# Recognition of an actinomycete amidase by a minibinder

The binder covers a patch of short strands, loops and helices formed mostly by the C-terminal part of an amidase from Actinomycetes. This surface offers exposed backbone for hydrogen bonding, tyrosine rings for packing and several charged side chains.

Target sequence: MTELFCNGGAMRGGSLHHNVSAHPFVGTVRTTPSYRFFSVRDEFPALVLDHKAGAAIEGELYDIPLDDIRTAFLPDEPPELELTVVALDDGRSVLGVGLRPGVLEAQPEELIDITYTGSWRRYRGLPTP

Starting binder, 79 residues: SRALQLDQEAVMSGNFDVADYMKKNHIKDKKELIDALKKFEKQVEDYIAANKKDYGKDDPFVKFAEEFLKALREVIKKN

Predicted structure:
Amino acid sequence: MTELFCNGGAMRGGSLHHNVSAHPFVGTVRTTPSYRFFSVRDEFPALVLDHKAGAAIEGELYDIPLDDIRTAFLPDEPPELELTVVALDDGRSVLGVGLRPGVLEAQPEELIDITYTGSWRRYRGLPTP
Amino acid sequence: SRALQLDQEAVMSGNFDVADYMKKNHIKDKKELIDALKKFEKQVEDYIAANKKDYGKDDPFVKFAEEFLKALREVIKKN
Repeated sequence: MTELFCNGGAMRGGSLHHNVSAHPFVGTVRTTPSYRFFSVRDEFPALVLDHKAGAAIEGELYDIPLDDIRTAFLPDEPPELELTVVALDDGRSVLGVGLRPGVLEAQPEELIDITYTGSWRRYRGLPTP
Repeated sequence: SRALQLDQEAVMSGNFDVADYMKKNHIKDKKELIDALKKFEKQVEDYIAANKKDYGKDDPFVKFAEEFLKALREVIKKN
């Protein structure tokens, strides 16, 4: 079992929640204030580590086996995202997904900076759980 | 396409680098710049309105976005 930080469609109310819903919900959490937050084509969000331009980003933490991350969670993740380590504001380091290096430079027209929202739930109007 | 990369910290601090923003977003003149920033302003306004309705005017996420909107409007006014 490991902790997975979900900040997009796998959260409660999101279209990919079924990929994590069988596993324990740990809680609503926030990153350190070091992450830029992007919408990619208004389809899914992406984190980018940036200590000078970032904010704290809201997400949900799940206790999930690594094998289920490999077989259920990751296959539905878009090709622009990669598995990475995310720093939470309570001092924990957990697994999550972030934007692959180079995507900002290669696909700038597909990304909208939504750091001002701090939350995919609030940006997209996902239902309050 | 709507590929706007806005440096939120630069906007909030008043240190928004206009030339860098235009280069990164392939904006070639001031009219395109203002049009892009006004589209972003509208996006932020819509976000605030929706979240005020759902969470109220005192919600921390609404308050944070309102501070950003004020700063963004200053960037637009200066350009």

All structures here are model-generated, and all binding effects are predicted from them rather than measured.

Initially, binder L4 pairs its backbone with target L111 and D113. Binder helices 1, 3 and 4 gather around target Y116, while binder Y47, N51, Y55, D59 and F61 meet target R122. Each mutant is compared with its parent, the best design so far.

## R to L at position 2, A to L at 3, Q to N at 8, D to L at 59

When these mutations enter the binder, predicted affinity falls sharply. No reliable pose emerges, but leucine cannot keep the salt bridge from binder D59 to target R122, and the shorter asparagine may miss the target Y116 backbone.

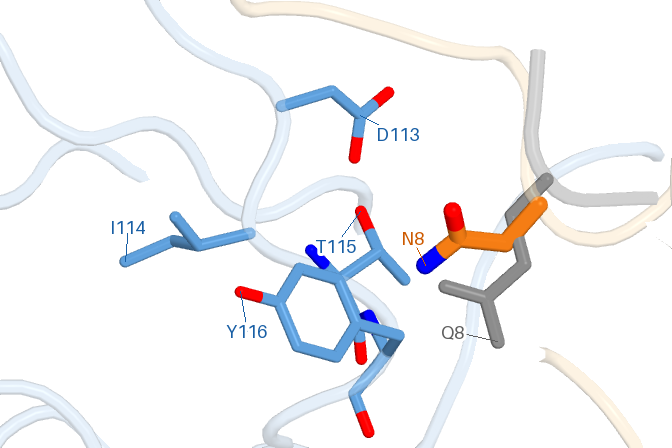
Q to N at position 8 on the parent's pose, near target D113 to Y116, with the old side chain gray, the new orange and target residues blue. Throughout, dashed lines are the polar contacts of just the one model drawn; the discussion ignores those that don't recur across predictions.

## Y to F at position 55

Should this mutation be adopted, the target is expected to be held about equally tightly. The ring, in helix 3, still rests against target R122, so the lost hydrogen bond to target T128 appears dispensable. The parent is retained.

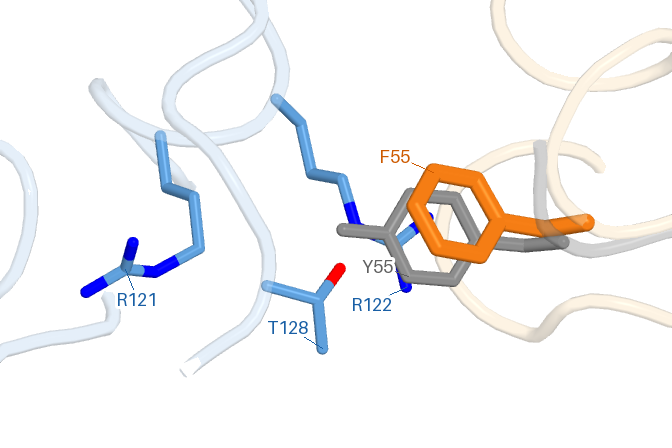
Y to F at position 55, with target R121, R122 and T128.

## Y to M at position 55, D to T at 59, F to A at 61, A to Q at 65

This mutant looks like a far worse binder than the parent in the prediction. Its placement is uncertain, plausibly because it removes both aromatic packing and negative charge from around target R122.

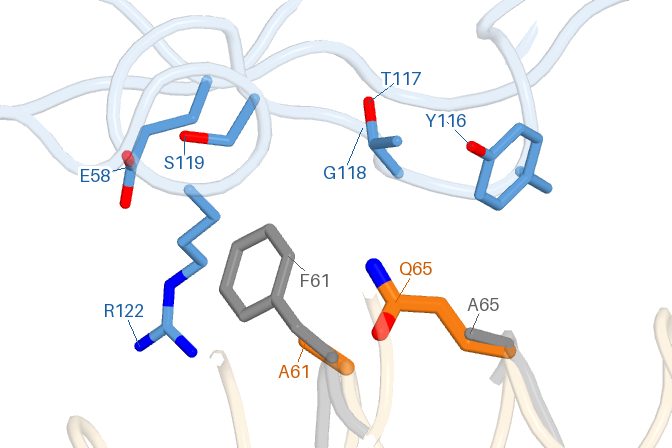
F to A at position 61 and A to Q at 65 on the parent's pose, near target E58, Y116 and R122.

## R to H at position 2, A to I at 3, L to V at 6, D to N at 59

Here is what these mutations do: they greatly lower predicted affinity. No dependable pose is found. Asparagine keeps aspartate's shape without its charge attraction to target R122, though the changes in the binder's N-terminal loop may also contribute.

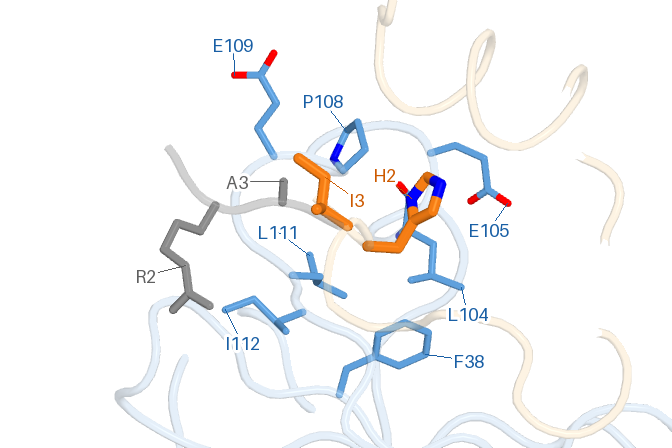
A to I at position 3 and R to H at 2 on the parent's pose, near target P108, E109 and I112.

## L to W at position 4, Q to R at 8, Q to L at 43, N to W at 51

With these mutations in place, computed affinity drops steeply. The complex cannot be modelled with confidence. Leucine forfeits the hydrogen bond from binder Q43 to target Y116, and the tryptophans may crowd the backbone pairing and target R122.

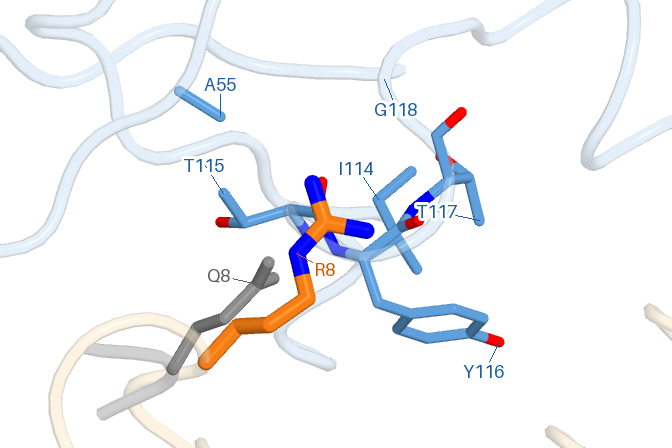
Q to R at position 8 on the parent's pose, near target A55, T115 and Y116.

## Q to V at position 8, F to L at 61, F to W at 64, F to L at 68

Should these be adopted, the predicted hold on the target will be much weaker. In the parent, Q8, F64 and F68 all touch target Y116. Reshaping them together may spoil that fit, although no trustworthy pose confirms it.

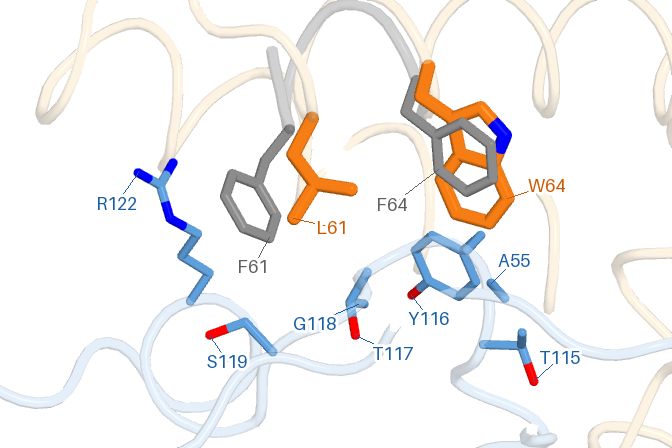
F to L at position 61 and F to W at 64 on the parent's pose, near target A55, Y116 and R122.

## Q to Y at position 8

The modelled mutant looks like a better binder than the parent, and replaces it. This helix 1 residue gives up its hydrogen bond to the target Y116 backbone but still lies against target T115 and Y116. A broad, rigid ring probably covers them better than a flexible glutamine.

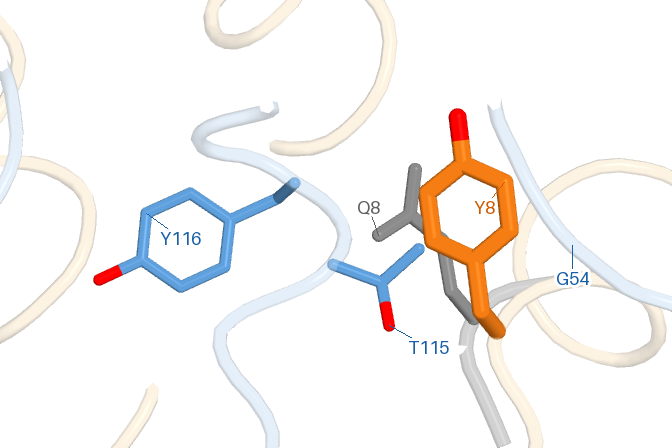
Q to Y at position 8, with target G54, T115 and Y116.

## Q to F at position 5, Y to L at 8, Y to F at 55, F to K at 61

The effect of this set is a large fall in predicted affinity. The binder finds no convincing placement. It loses the newly acquired Y8 ring, and lysine at 61 brings positive charge to where phenylalanine met target R122, possibly causing repulsion.

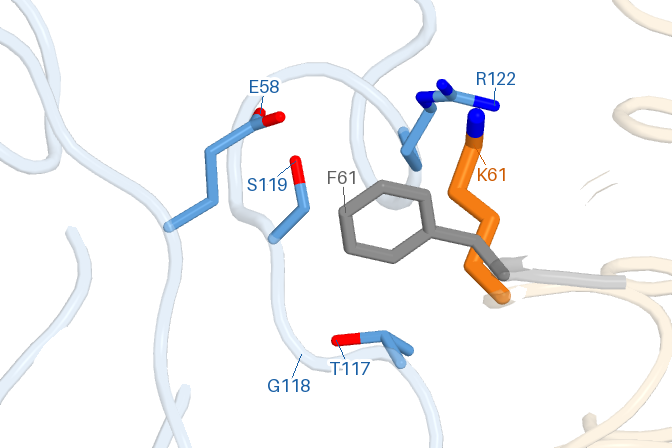
F to K at position 61 on the parent's pose, near target E58, G118, S119 and R122.

## D to E at position 59

When glutamate goes into this binder loop, predicted affinity falls sharply. The salt bridge to target R122 disappears, and binder F61 loses contact with target E58, G118 and S119. Charge alone seems insufficient: an extra methylene may misplace the carboxylate and disturb nearby packing.

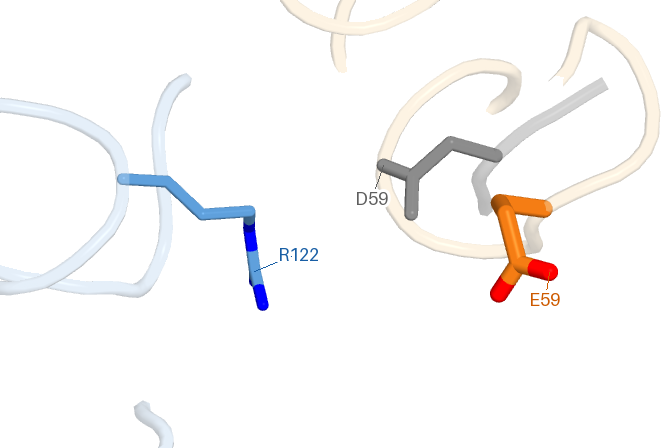
D to E at position 59, with target R122.

## Q to V at position 5, F to Y at 40, Y to F at 47, Y to F at 55

With these adopted, the target is expected to be held more tightly, and all four are carried forward. Binder V5 trades a hydrogen bond to the target backbone for wider nonpolar contact, adding target F38 and L111 to L104 and P108. The new hydroxyl of binder Y40 reaches the target D113 backbone.

Binder F47 and F55 keep their packing but lose hydrogen bonds to target T117 and T128, respectively. Binder N51 shifts its hydrogen bond from the backbone of target R122 to the side chain. Positions 5 and 40 are plausible contributors, but neither is isolated.

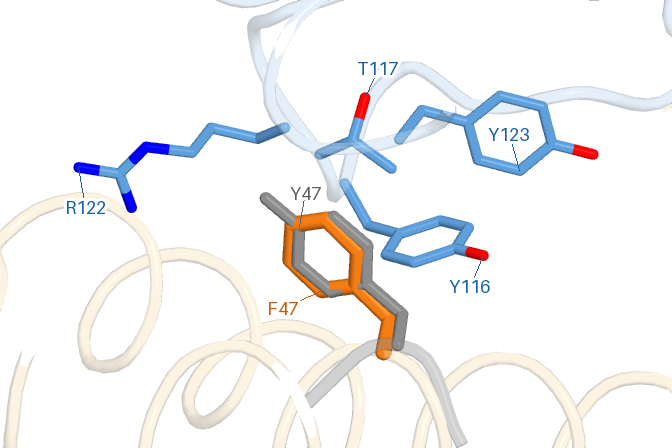
Y to F at position 47, with target Y116, T117, R122 and Y123.

## S to K at position 1, A to N at 3, E to F at 9, Q to M at 43

By computation, this mutant looks like a worse binder than the parent. Binder N3 only grazes target E109, where alanine sat closely, and binder Y8 leaves target G54. These losses may outweigh the closer contact of binder M43 with target I112. Binder K1 and F9 gain no new partners.

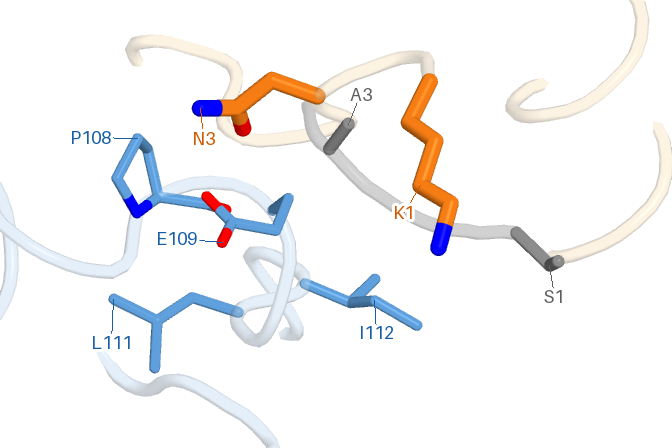
A to N at position 3 and S to K at 1, with target P108, E109, L111 and I112.

## M to L at position 12

Here is what leucine does: it lowers predicted affinity. Neither side chain consistently touches the target. Binder Y8 shifts from target G54 toward Y116, but the contacts do not explain the loss.

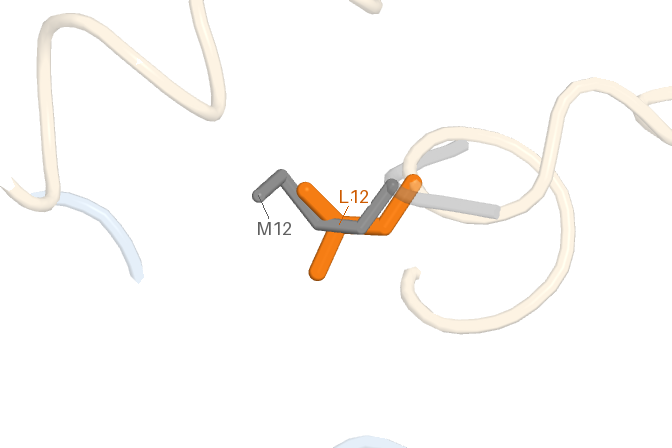
M to L at position 12, with no target residue close enough to draw.

## R to E at position 2, Y to F at 21, F to Y at 55, F to R at 64

When these mutations enter the binder, predicted affinity rises, and the mutant becomes the parent. Binder R64, in helix 4, exchanges packing against target A55 and Y116 for a hydrogen bond to the target A56 backbone, a role suited to a long hydrogen-bond donor.

Binder Y55 now touches target T128, and binder Y8 moves from target G54 onto Y116, while binder N51 loses its hydrogen bond to target R122. Binder E2 only brushes the target, and binder F21 makes no lasting contact. No single mutation can be credited.

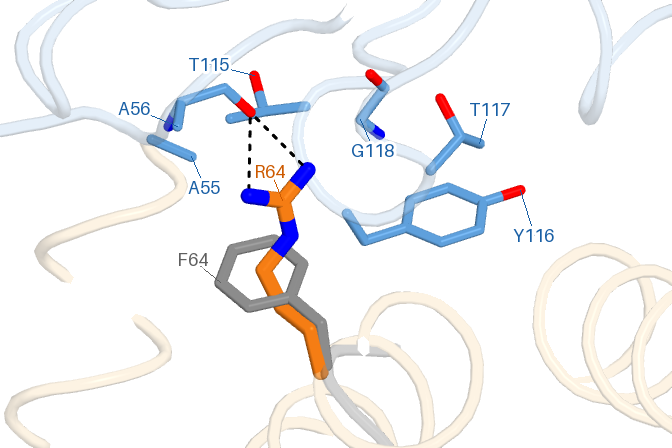
F to R at position 64, with target A55, A56 and Y116.

## F to W at position 68

Should tryptophan be adopted, the target is predicted to be held far more weakly. Either ring contacts target Y116, and binder Y8 even gains target A53. The contacts leave the loss unexplained, though the larger ring may strain the packing around helix 4.

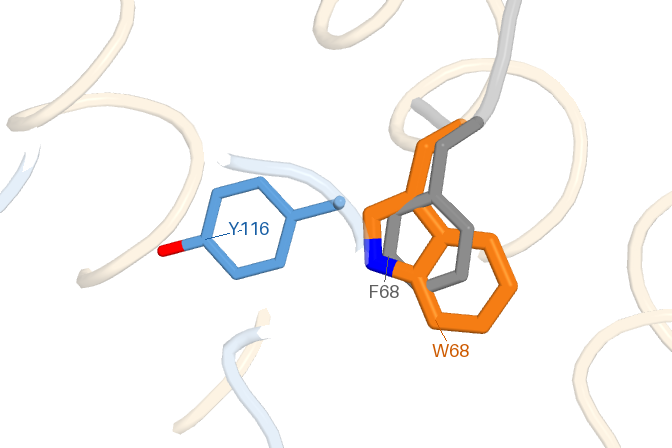
F to W at position 68, with target Y116.

## Y to Q at position 8

In the model, this reversion looks like a much worse binder than the parent. Packing against target A55, T115 and Y116 gives way to a different pose, with glutamine hydrogen-bonded to the target L126 backbone. The tyrosine therefore appears to help fix the binder's orientation.

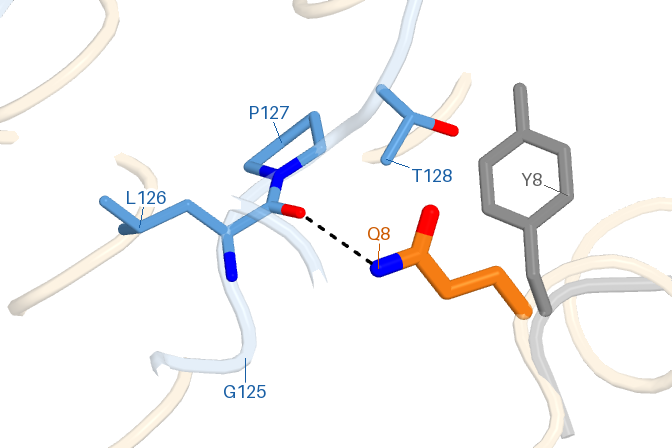
Y to Q at position 8, with the parent overlaid on the mutant's pose, near target G125 to T128.

## D to E at position 7

Lengthening this loop residue lowers computed affinity. Both acids make only glancing contact with target R36, so the interface offers no clear reason.

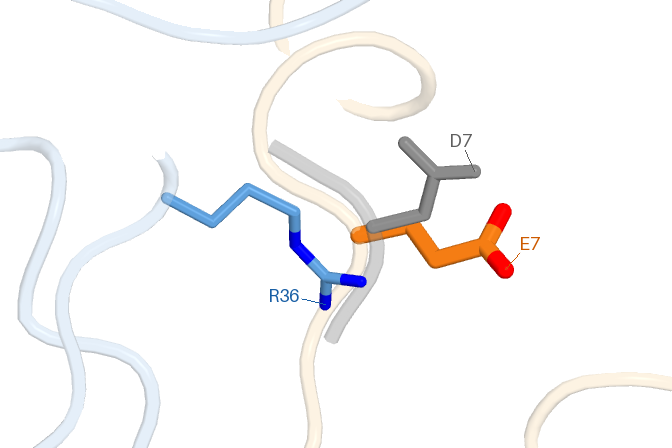
D to E at position 7, with target R36.

## Y to F at position 8, Y to F at 40, Y to T at 55, F to Y at 61

When these are introduced, predicted affinity drops steeply. The binder relocates, with its F8 and F40 on target V85, its T55 on target R70, and its Y61 on target R70 and L74. Losing the hydroxyl that bonded to target D113, and a ring beside target R122, may undermine the parent's pose.

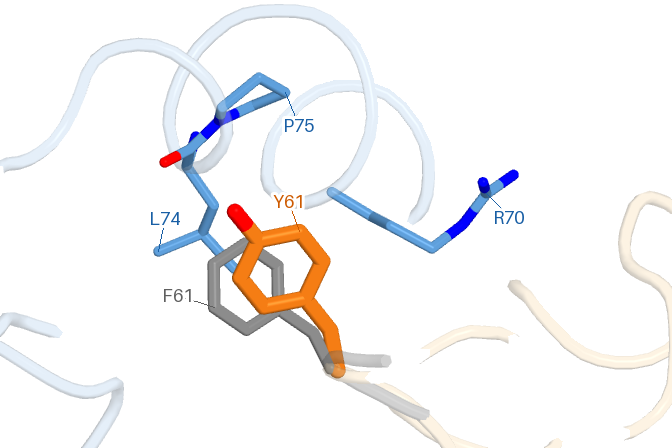
F to Y at position 61, with the parent overlaid on the mutant's pose, near target R70, L74 and P75.

## D to M at position 59

Should methionine be adopted, the expected hold on the target will be far weaker. No reliable pose remains. A neutral side chain cannot form the salt bridge to target R122, and since glutamate also fares badly, both aspartate's charge and its length seem to matter.

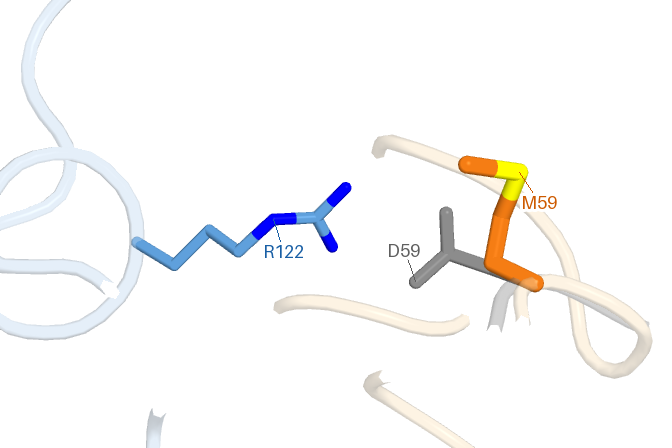
D to M at position 59 on the parent's pose, near target R122.

## What this surface asks of a binder

The best design is the mutant that introduces F to R at position 64, and it is predicted to bind far better than the start. It carries R to E at position 2, Q to V at 5, Q to Y at 8, Y to F at 21, F to Y at 40, Y to F at 47 and F to R at 64.

Final sequence: SEALVLDYEAVMSGNFDVADFMKKNHIKDKKELIDALKKYEKQVEDFIAANKKDYGKDDPFVKRAEEFLKALREVIKKN

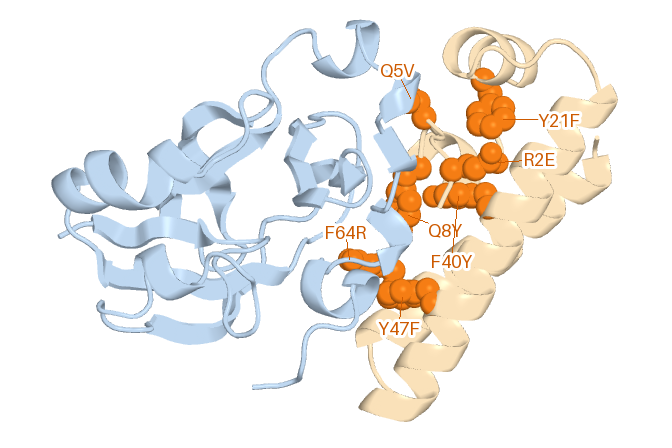
The final complex, with the target pale blue, the binder pale orange and side chains that differ from the start as orange spheres.

The predictions favor a binder that surrounds target Y116 with aromatic rings, meets target R122 with a short acid flanked by rings, and pairs its N-terminal backbone with target L111 and D113. Single mutations most clearly support binder Y8, D59 and F68, while position 55 accepts Y or F. Valine at binder position 5, tyrosine at 40, phenylalanine at 47 and 61, and arginine at 64 are favored on the weaker evidence of combined mutations.

The predictions disfavor lengthening or neutralizing binder D59, enlarging F68 to tryptophan and returning Y8 to glutamine. Even conservative mutations at binder D7 and M12, which have little or no contact with the target, lower modelled affinity.